Substitutions in a minibinder against ureidoglycolate hydrolase

Our target is ureidoglycolate hydrolase from Burkholderiales, possibly just one domain of it.

Target sequence: MITLRPLPLTAAGFAPFGSVIDSTHDNVAGGNVAGAGSSHINHGSSLRHEAVPTLDLQRDGGRAVLAVYAATARVFPFDARLLERHRLSDQVFLPLGGPRRCVLLVAPAALAAPRAEECAAFISDGRQGVHIAAGTWHHGLLALDDGPWAVLERRAGEVDCDEVALDTLLQLALTA

Starting binder, 80 residues: MSEELKENIEDLKHMLKILGINKGVIKDLAKKDKKSGKKKGKPVKASPELKANMKGYPGLLDEIEAKIAKIATLYEKELQ

Co-folded model of the target and the binder:
Amino acid sequence: MITLRPLPLTAAGFAPFGSVIDSTHDNVAGGNVAGAGSSHINHGSSLRHEAVPTLDLQRDGGRAVLAVYAATARVFPFDARLLERHRLSDQVFLPLGGPRRCVLLVAPAALAAPRAEECAAFISDGRQGVHIAAGTWHHGLLALDDGPWAVLERRAGEVDCDEVALDTLLQLALTA
Amino acid sequence: MSEELKENIEDLKHMLKILGINKGVIKDLAKKDKKSGKKKGKPVKASPELKANMKGYPGLLDEIEAKIAKIATLYEKELQ
Repeated sequence: MITLRPLPLTAAGFAPFGSVIDSTHDNVAGGNVAGAGSSHINHGSSLRHEAVPTLDLQRDGGRAVLAVYAATARVFPFDARLLERHRLSDQVFLPLGGPRRCVLLVAPAALAAPRAEECAAFISDGRQGVHIAAGTWHHGLLALDDGPWAVLERRAGEVDCDEVALDTLLQLALTA
Repeated sequence: MSEELKENIEDLKHMLKILGINKGVIKDLAKKDKKSGKKKGKPVKASPELKANMKGYPGLLDEIEAKIAKIATLYEKELQ
């Protein structure tokens, strides 16, 4: 068994695995200027930026689906035993209806069978959404709070899910 | 050693693992882009995926530097 403390979810730390979706780059209340990767639209009533640089949900005949996951909060410390990946699908998870935190347990897509030592973990601040890049190894949603998530994902006739059991139990602990 | 110092050291180890992962991803994407450019007989160009991963690298280094500074501060307090 190994223990891993999740790091705060940041775009810089998560870059090998996907993207972070949050509003801190585009603070309209503070009078942000257009040109920091964003632009004013709708006659200045909105500030727009592209949160996910690449998103493809239609590979190999797939279709984009927007689902809702009604999540139940998980108990921490949490014992992780397996990871999954979707070779053909990006996924986007957004808190729906209010702030909701999650833990993200991930490993590099290039690994054939990730070991527990090769995993990274992050904890969201409750306002962040996350984009998991296609092929990235990840645990299913680990919600810290009850409630719904909007999930953008690929649906196709054939199953696109690889699973691997970790070589040892990985305990996610929020405190030392 | 205090629990706070222990936690920050474990966080640093975790962040260094992520740095190693990022370096590996960048290497693999750069290798893939070279093969694609040579096959088409054109100059090598960075893919959008490579650009996105390279864009995050300076920020990750800033986070690591901040963690090291925090650890140094905590360590100095424990020596007193």

The site offers nonpolar side chains (Leu4, Leu7, Pro16, Phe17, Phe122), a positively charged Arg5 and backbone groups available for hydrogen bonding. The binder meets it with two helices, chiefly the first. Every structure and every change in binding here is computed rather than measured.

Each mutant is made from, and compared with, the best design so far, the incumbent. Substituted residues are always the binder's, and the residues they touch are the target's.

Q: Does the mutant with p.Glu7Asp, p.Ile18Tyr and p.Leu60Ser enhance binding? In helix 1, Glu7 forms a salt bridge with Arg5 and hydrogen-bonds to the Ala176 backbone, while Ile18 rests against Gly13, Ala120 and Phe122. In helix 2, Leu60 grazes Ala12 and Gly13.

A: No, it greatly reduces predicted binding. No reliable complex emerges, so contacts cannot tell us why.

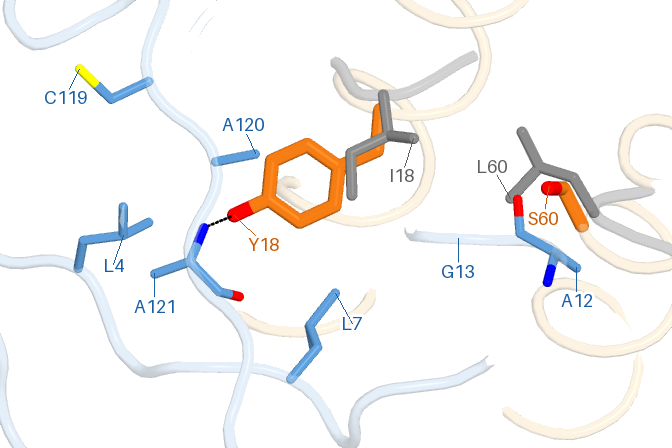
Substitutions p.Ile18Tyr and p.Leu60Ser, old side chains gray and new orange, with target Ala12, Gly13 and Ala120 in blue. Here and below, any dashes link polar atoms that lie close in one sampled model; the description keeps to bonds found in a majority of the models.

Q: In which direction do p.Met15Gln, p.Lys17Ser, p.Asn53Leu and p.Glu63Pro shift affinity? In helix 1, Met15 touches Leu7, and Lys17 hydrogen-bonds to the backbone of Glu117 and Cys119. In helix 2, Asn53 brushes Ala15 and Pro16, and Glu63 hydrogen-bonds to Thr10.

A: Downward; predicted affinity drops. Gln15 keeps Leu7 and Leu53 meets Ala15, but Ser17 scarcely reaches Glu117 and Pro63 has no lasting contact. The lost hydrogen bonds may be responsible, and proline may also strain the helix.

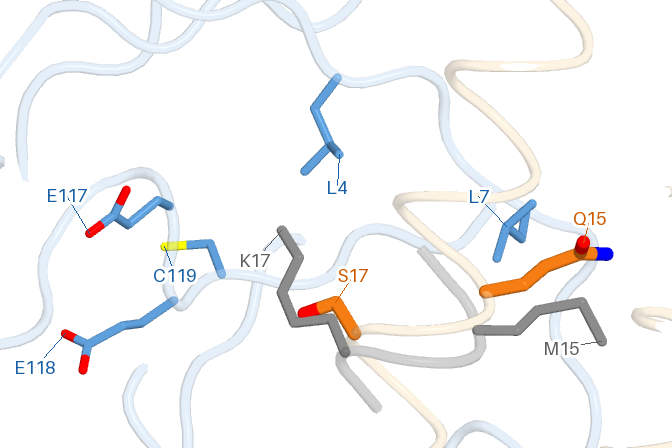
Substitutions p.Lys17Ser and p.Met15Gln with target Leu7, Glu117 and Cys119.

Q: What would you expect p.Glu7Gly, p.Ile21Met and p.Glu63Asp to do to binding, if anything? Glu7 holds Arg5 and Ala176, Glu63 holds Thr10, and Ile21 in helix 1 lies against Pro16, Phe17 and Pro108.

A: Probably nothing; the prediction is about level, and the incumbent stays. Gly7 hydrogen-bonds to Arg5 through its own backbone, Asp63 only grazes Thr10, and Met21 reaches Phe17, Pro108, Glu118 and Cys119. Methionine's reach may offset the lost polar contacts.

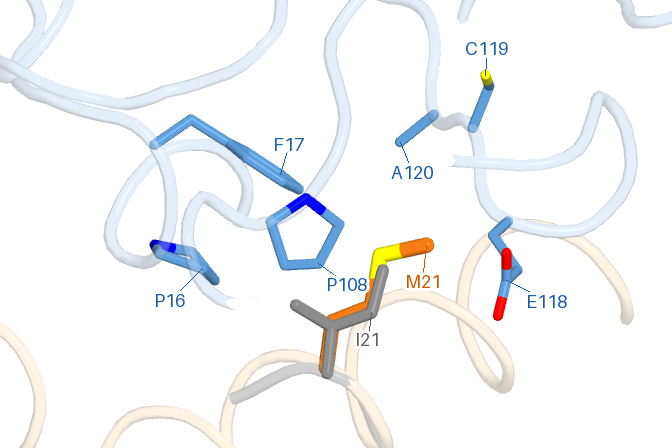
Substitution p.Ile21Met with target Phe17, Pro108, Glu118 and Cys119.

Q: Is the binder improved by p.Lys35Ala, p.Leu60Phe and p.Asp62Lys? Leu60 skims Ala12 and Gly13, while Lys35 in helix 1 and Asp62 in helix 2 have no lasting contact.

A: It appears so in the prediction, and all three substitutions pass into the new incumbent. Phe60 settles against Ala12 and Gly13, though binder Ile18 leaves Gly13. Ala35 and Lys62 stay off the interface. A flat ring plausibly suits such small target residues, but its effect is not isolated.

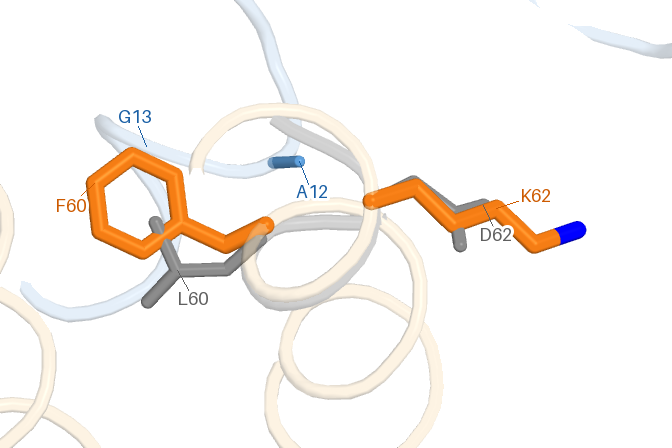
Substitutions p.Leu60Phe and p.Asp62Lys with target Ala12 and Gly13.

Q: Is complex formation favoured or disfavoured by p.Glu3Gln, p.Ile21Met, p.Asn22Ala and p.Glu49Arg? In helix 1, Glu3 grazes Ala176, Ile21 touches Pro16, Phe17 and Pro108, and Asn22 touches Pro16. In helix 2, Glu49 brushes Thr54.

A: Favoured, as modelled, and all four are carried forward. Gln3 hydrogen-bonds to the Ala176 backbone, and Arg49 to the Pro16 backbone while touching Ala133. Met21 spans Phe17, Pro108, Glu118, Cys119 and Ala120, and Ala22 only skims Pro16. Since Met21 also appeared in a neutral mutant, the gain may be shared with the new hydrogen bonds.

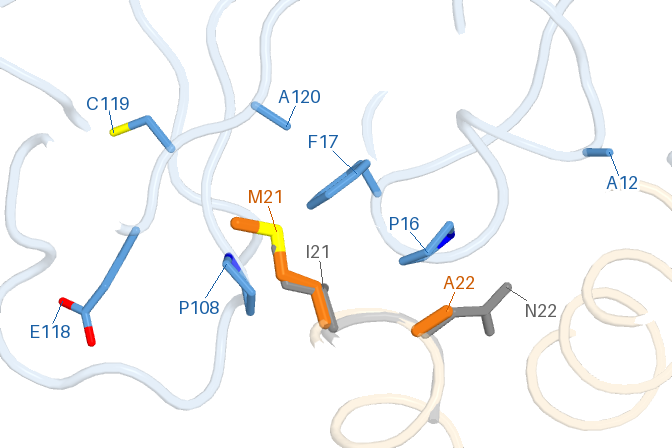
Substitutions p.Ile21Met and p.Asn22Ala with target Pro16, Phe17, Pro108 and Cys119.

Q: Does the mutant with p.Gln3Arg, p.Gly56Asn and p.Phe60Arg enhance binding? Gln3 bonds to Ala176, Gly56 in helix 2 grazes Ala12, and Phe60 covers Ala12 and Gly13.

A: No, it reduces predicted binding. Arg60 keeps both neighbours, but Arg3 loses the hydrogen bond and Asn56 holds nothing. The binder shifts, and its Arg49 and Asn53 lose their bonds to the target backbone, which may explain the decline.

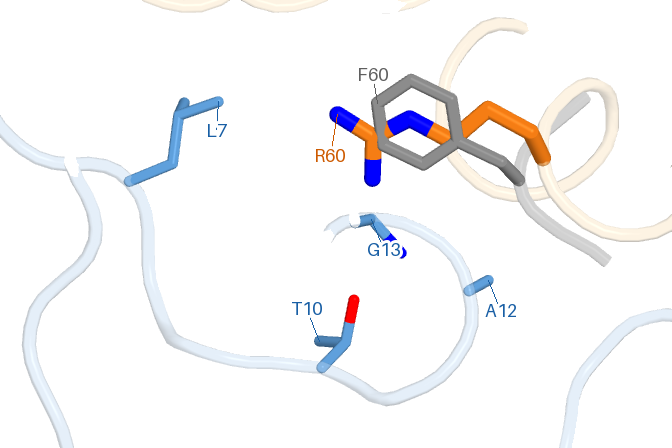
Substitution p.Phe60Arg with target Ala12 and Gly13.

Q: Which way do p.His14Met, p.Lys17Val, p.Pro48Thr and p.Asn53Met shift affinity? His14 in helix 1 nestles among Leu4, Leu7, Ala120 and Ala121, hydrogen-bonding to the backbone of Arg5 and Ala121. Lys17 bonds to Glu117 and Cys119, Asn53 to the Ala15 backbone, and Pro48 in helix 2 touches Pro53.

A: Downward; computed affinity drops sharply. Met14, Thr48 and Met53 still touch the target and Val17 does not, but all those hydrogen bonds vanish, as does binder Glu7's salt bridge. Nonpolar contact apparently cannot replace this polar network.

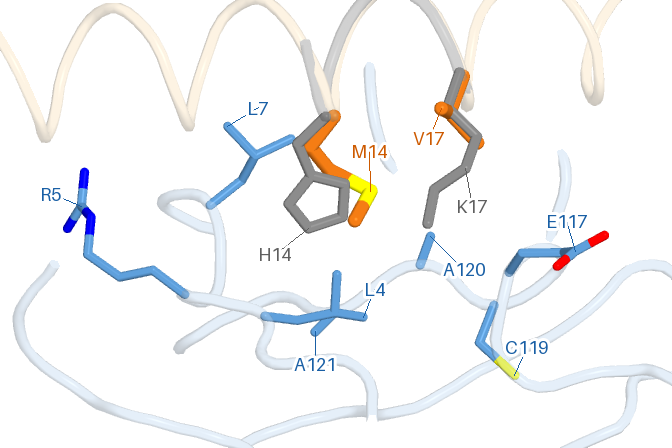
Substitutions p.His14Met and p.Lys17Val with target Arg5, Glu117, Cys119 and Ala121.

Q: What would you expect from p.Glu7Leu, p.Phe60Tyr and p.Glu63Val? Glu7 pairs with Arg5, Phe60 covers Ala12 and Gly13, and Glu63 bonds to Thr10.

A: Probably much weaker binding, by prediction. The binder cannot be placed with confidence, so blaming the loss of two carboxylates is only a guess.

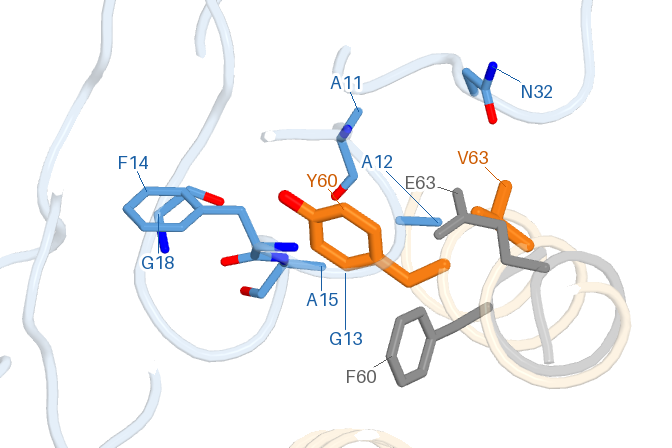
Substitutions p.Phe60Tyr and p.Glu63Val, laid onto the incumbent's pose, with target Ala12 and Gly13.

Q: Is the binder improved by p.Glu7Arg, p.Arg49Gly, p.Ala52Arg and p.Glu63Lys? Glu7 pairs with Arg5, Arg49 holds Pro16 and Ala133, Ala52 in helix 2 brushes Ala15 and Pro53, and Glu63 bonds to Thr10.

A: It appears not; modelled binding worsens greatly and the binder shifts. Arg7 sits close to target Arg5, Gly49 loses contact, Arg52 meets Pro53, and Lys63 touches Thr10 without a hydrogen bond. Repulsion from Arg5 probably contributes.

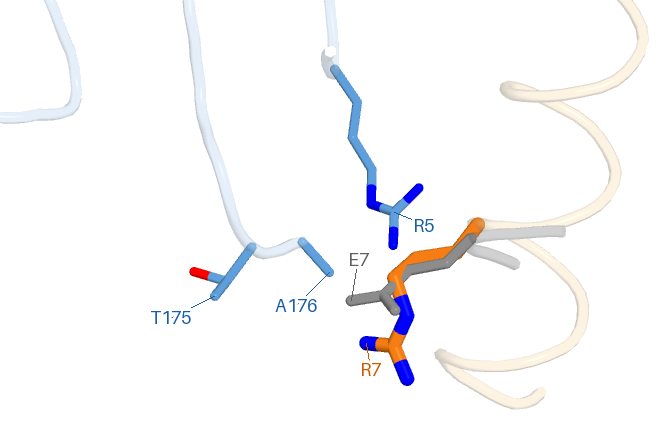
Substitution p.Glu7Arg with target Arg5 and Ala176.

Q: Is complex formation favoured or disfavoured by p.Glu7Tyr, p.Val25Leu, p.Pro48Tyr and p.Lys55Thr? In helix 1, Glu7 pairs with Arg5 and Val25 touches Pro16. In helix 2, Pro48 meets Pro53 and Lys55 meets Val33.

A: Strongly disfavoured in the prediction. Three larger side chains might crowd the interface, but there is no trustworthy arrangement to inspect.

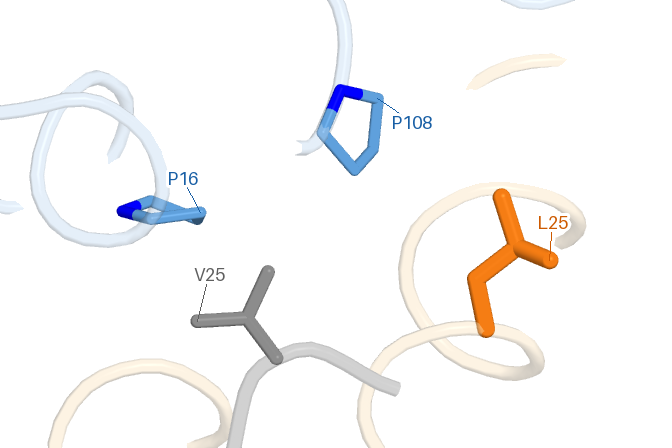
Substitution p.Val25Leu, laid onto the incumbent's pose, with target Pro16 and Pro108.

Q: Does the mutant with p.Glu7Lys, p.Val25Pro and p.Gly59Ala enhance binding? Glu7 holds Arg5 and Ala176, Val25 touches Pro16, and Gly59 in helix 2 grazes Ala12.

A: No, it greatly reduces computed binding. Lys7 still touches both partners but forms no salt bridge, Pro25 loses contact, and Ala59 adds none. Charge reversal and a proline within a helix are both plausible causes.

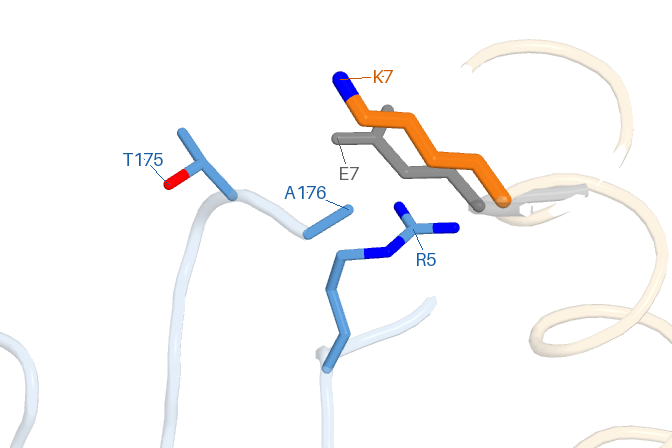
Substitution p.Glu7Lys with target Arg5 and Ala176.

Q: In which direction do p.His14Asn, p.Met15Val, p.Ile18Phe and p.Met21Arg shift affinity? His14 bridges Arg5 and Ala121, Met15 touches Leu7, Ile18 meets Ala120 and Phe122, and Met21 fills the patch around Phe17 and Pro108.

A: Downward; predicted affinity falls steeply. No dependable complex shows why, though a charge at that largely nonpolar patch could be costly.

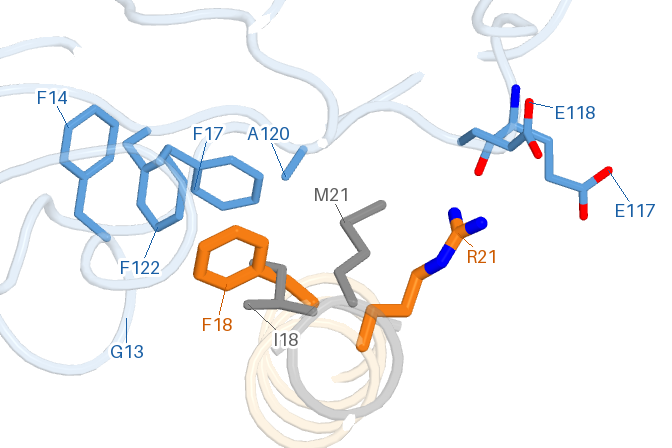
Substitutions p.Ile18Phe and p.Met21Arg, laid onto the incumbent's pose, with target Phe17, Ala120 and Phe122.

Q: What would you expect p.Met15Phe, p.Asp28Ser and p.Arg49Ala to do to binding? Met15 touches Leu7, Asp28 in helix 1 skims Ala110, and Arg49 holds Pro16 and Ala133.

A: Probably weaken it, as modelled. Phe15 keeps Leu7, Ser28 loses contact, and Ala49 merely brushes Pro53 and Thr54. The binder shifts and its Asn53 loses the bond to Ala15, suggesting that Arg49 helps position helix 2.

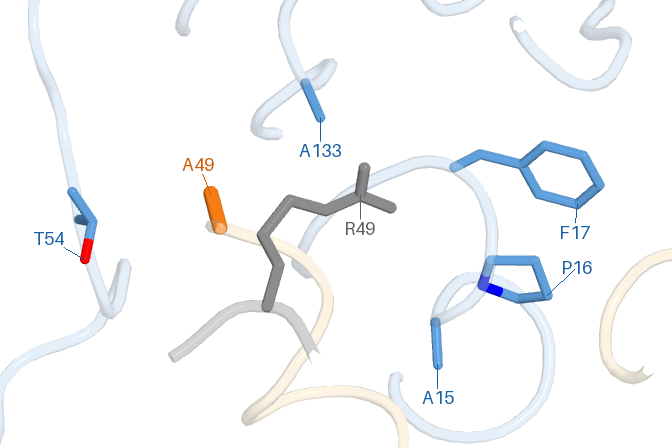
Substitution p.Arg49Ala with target Pro16, Thr54 and Ala133.

Q: Is the binder improved by p.Gln3Thr, p.Lys17Phe, p.Ala52Pro and p.Glu63Leu? Gln3 bonds to Ala176, Lys17 to Glu117 and Cys119, and Glu63 to Thr10, while Ala52 brushes Ala15 and Pro53.

A: It appears not; predicted binding is far worse. The binder sits differently, with its Phe17 against target Ile21 and Ser23 and its Pro52 against Tyr69. The removed hydrogen bonds probably helped fix its orientation.

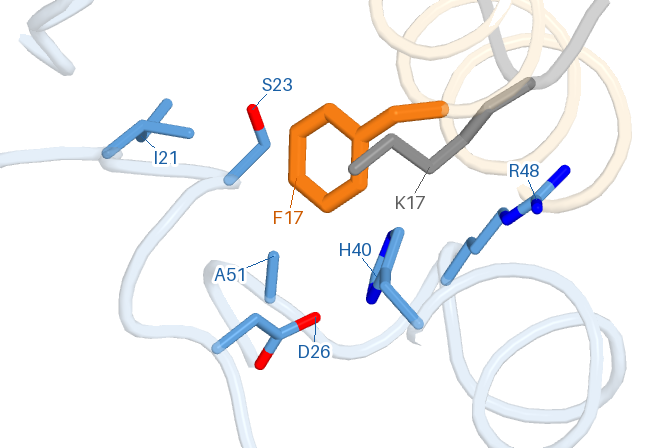
Substitution p.Lys17Phe, with the incumbent laid onto the new pose, beside target Ile21 and Ser23.

Q: Is complex formation favoured or disfavoured by p.Asp11Glu, p.Asn53Glu and p.Lys55Ala? Asp11 in helix 1 forms a salt bridge with Arg5 and touches Leu7, Asn53 bonds to Ala15, and Lys55 meets Val33.

A: Disfavoured, as computed. Glu11 keeps the salt bridge, but Glu53 touches Ala15 and Pro16 without bonding, and Ala55 loses Val33. Binder Glu7 also loses its bond to Ala176. Glutamate lacks asparagine's hydrogen-bond donor, which may matter at position 53.

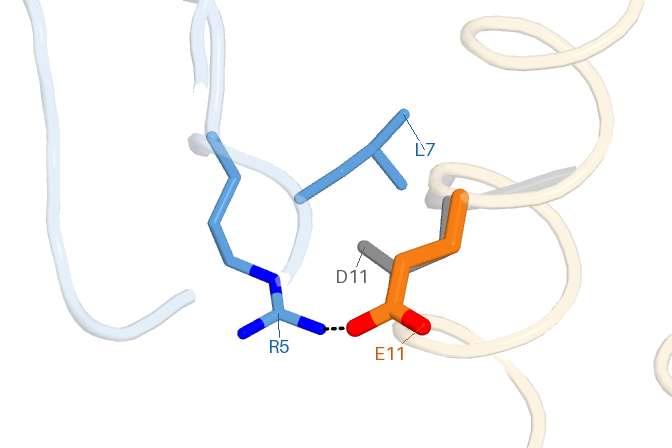
Substitution p.Asp11Glu with target Arg5 and Leu7.

Q: Does the mutant with p.Ala22Asp, p.Lys55Met and p.Glu63Asp enhance binding? Ala22 skims Pro16, Lys55 meets Val33, and Glu63 bonds to Thr10.

A: No, it reduces predicted binding. Asp22 presses against Pro16, Met55 loses contact, and Asp63 only grazes Thr10 and Ala12. Asp63 was tolerated in an earlier mutant, so the charge beside Pro16 or the lost Val33 contact may contribute.

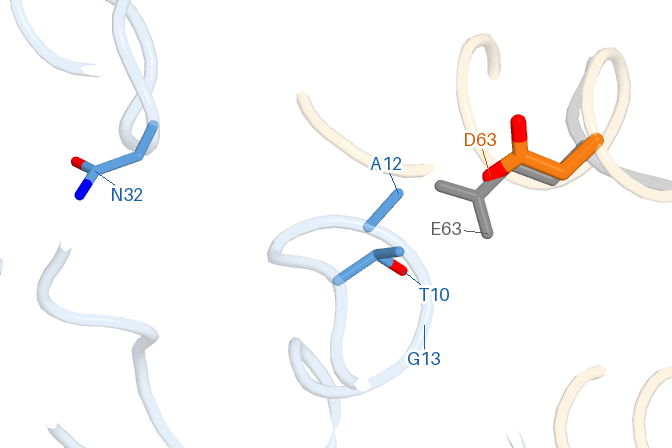
Substitution p.Glu63Asp with target Thr10 and Ala12.

The best design overall is the fifth mutant, carrying p.Glu3Gln, p.Ile21Met, p.Asn22Ala, p.Lys35Ala, p.Glu49Arg, p.Leu60Phe and p.Asp62Lys. It is predicted to bind better than the start, with a confidently modelled interface.

Final sequence: MSQELKENIEDLKHMLKILGMAKGVIKDLAKKDKASGKKKGKPVKASPRLKANMKGYPGFLKEIEAKIAKIATLYEKELQ

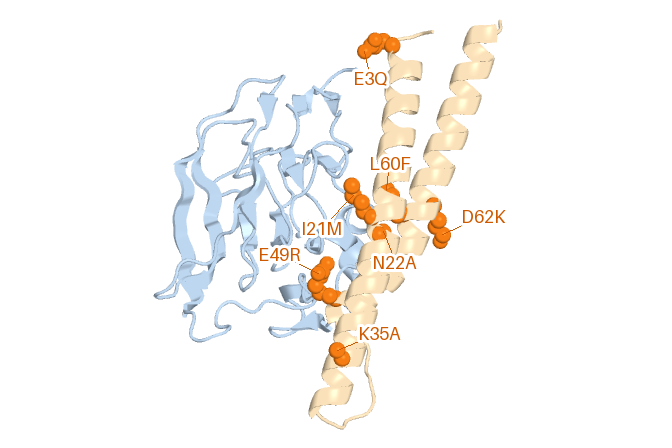
The final complex, target pale blue and binder pale orange, with side chains that differ from the start as orange spheres.

What, then, does this target want? Substitutions always came in groups, so each preference is an inference. On binder helix 1, the predictions favour acidic Glu7 and Asp11 facing target Arg5, and hydrogen-bond donors Gln3, His14 and Lys17 facing the target backbone. They also favour nonpolar Met15, Ile18 and Val25, with a flexible Met21 reaching target Phe17 and Pro108. On helix 2, they favour donors Arg49 and Asn53 for the backbone of target Pro16 and Ala15, Lys55 beside target Val33, aromatic Phe60 over target Ala12 and Gly13, and Glu63 reaching target Thr10.

The predictions argue against positive or bulky residues at binder position 7, where aspartate also fared badly and only glycine appeared in a tolerated mutant. They likewise discourage aromatic rings at 18, new prolines in either helix, and giving up the side chains that hydrogen-bond to the target's backbone.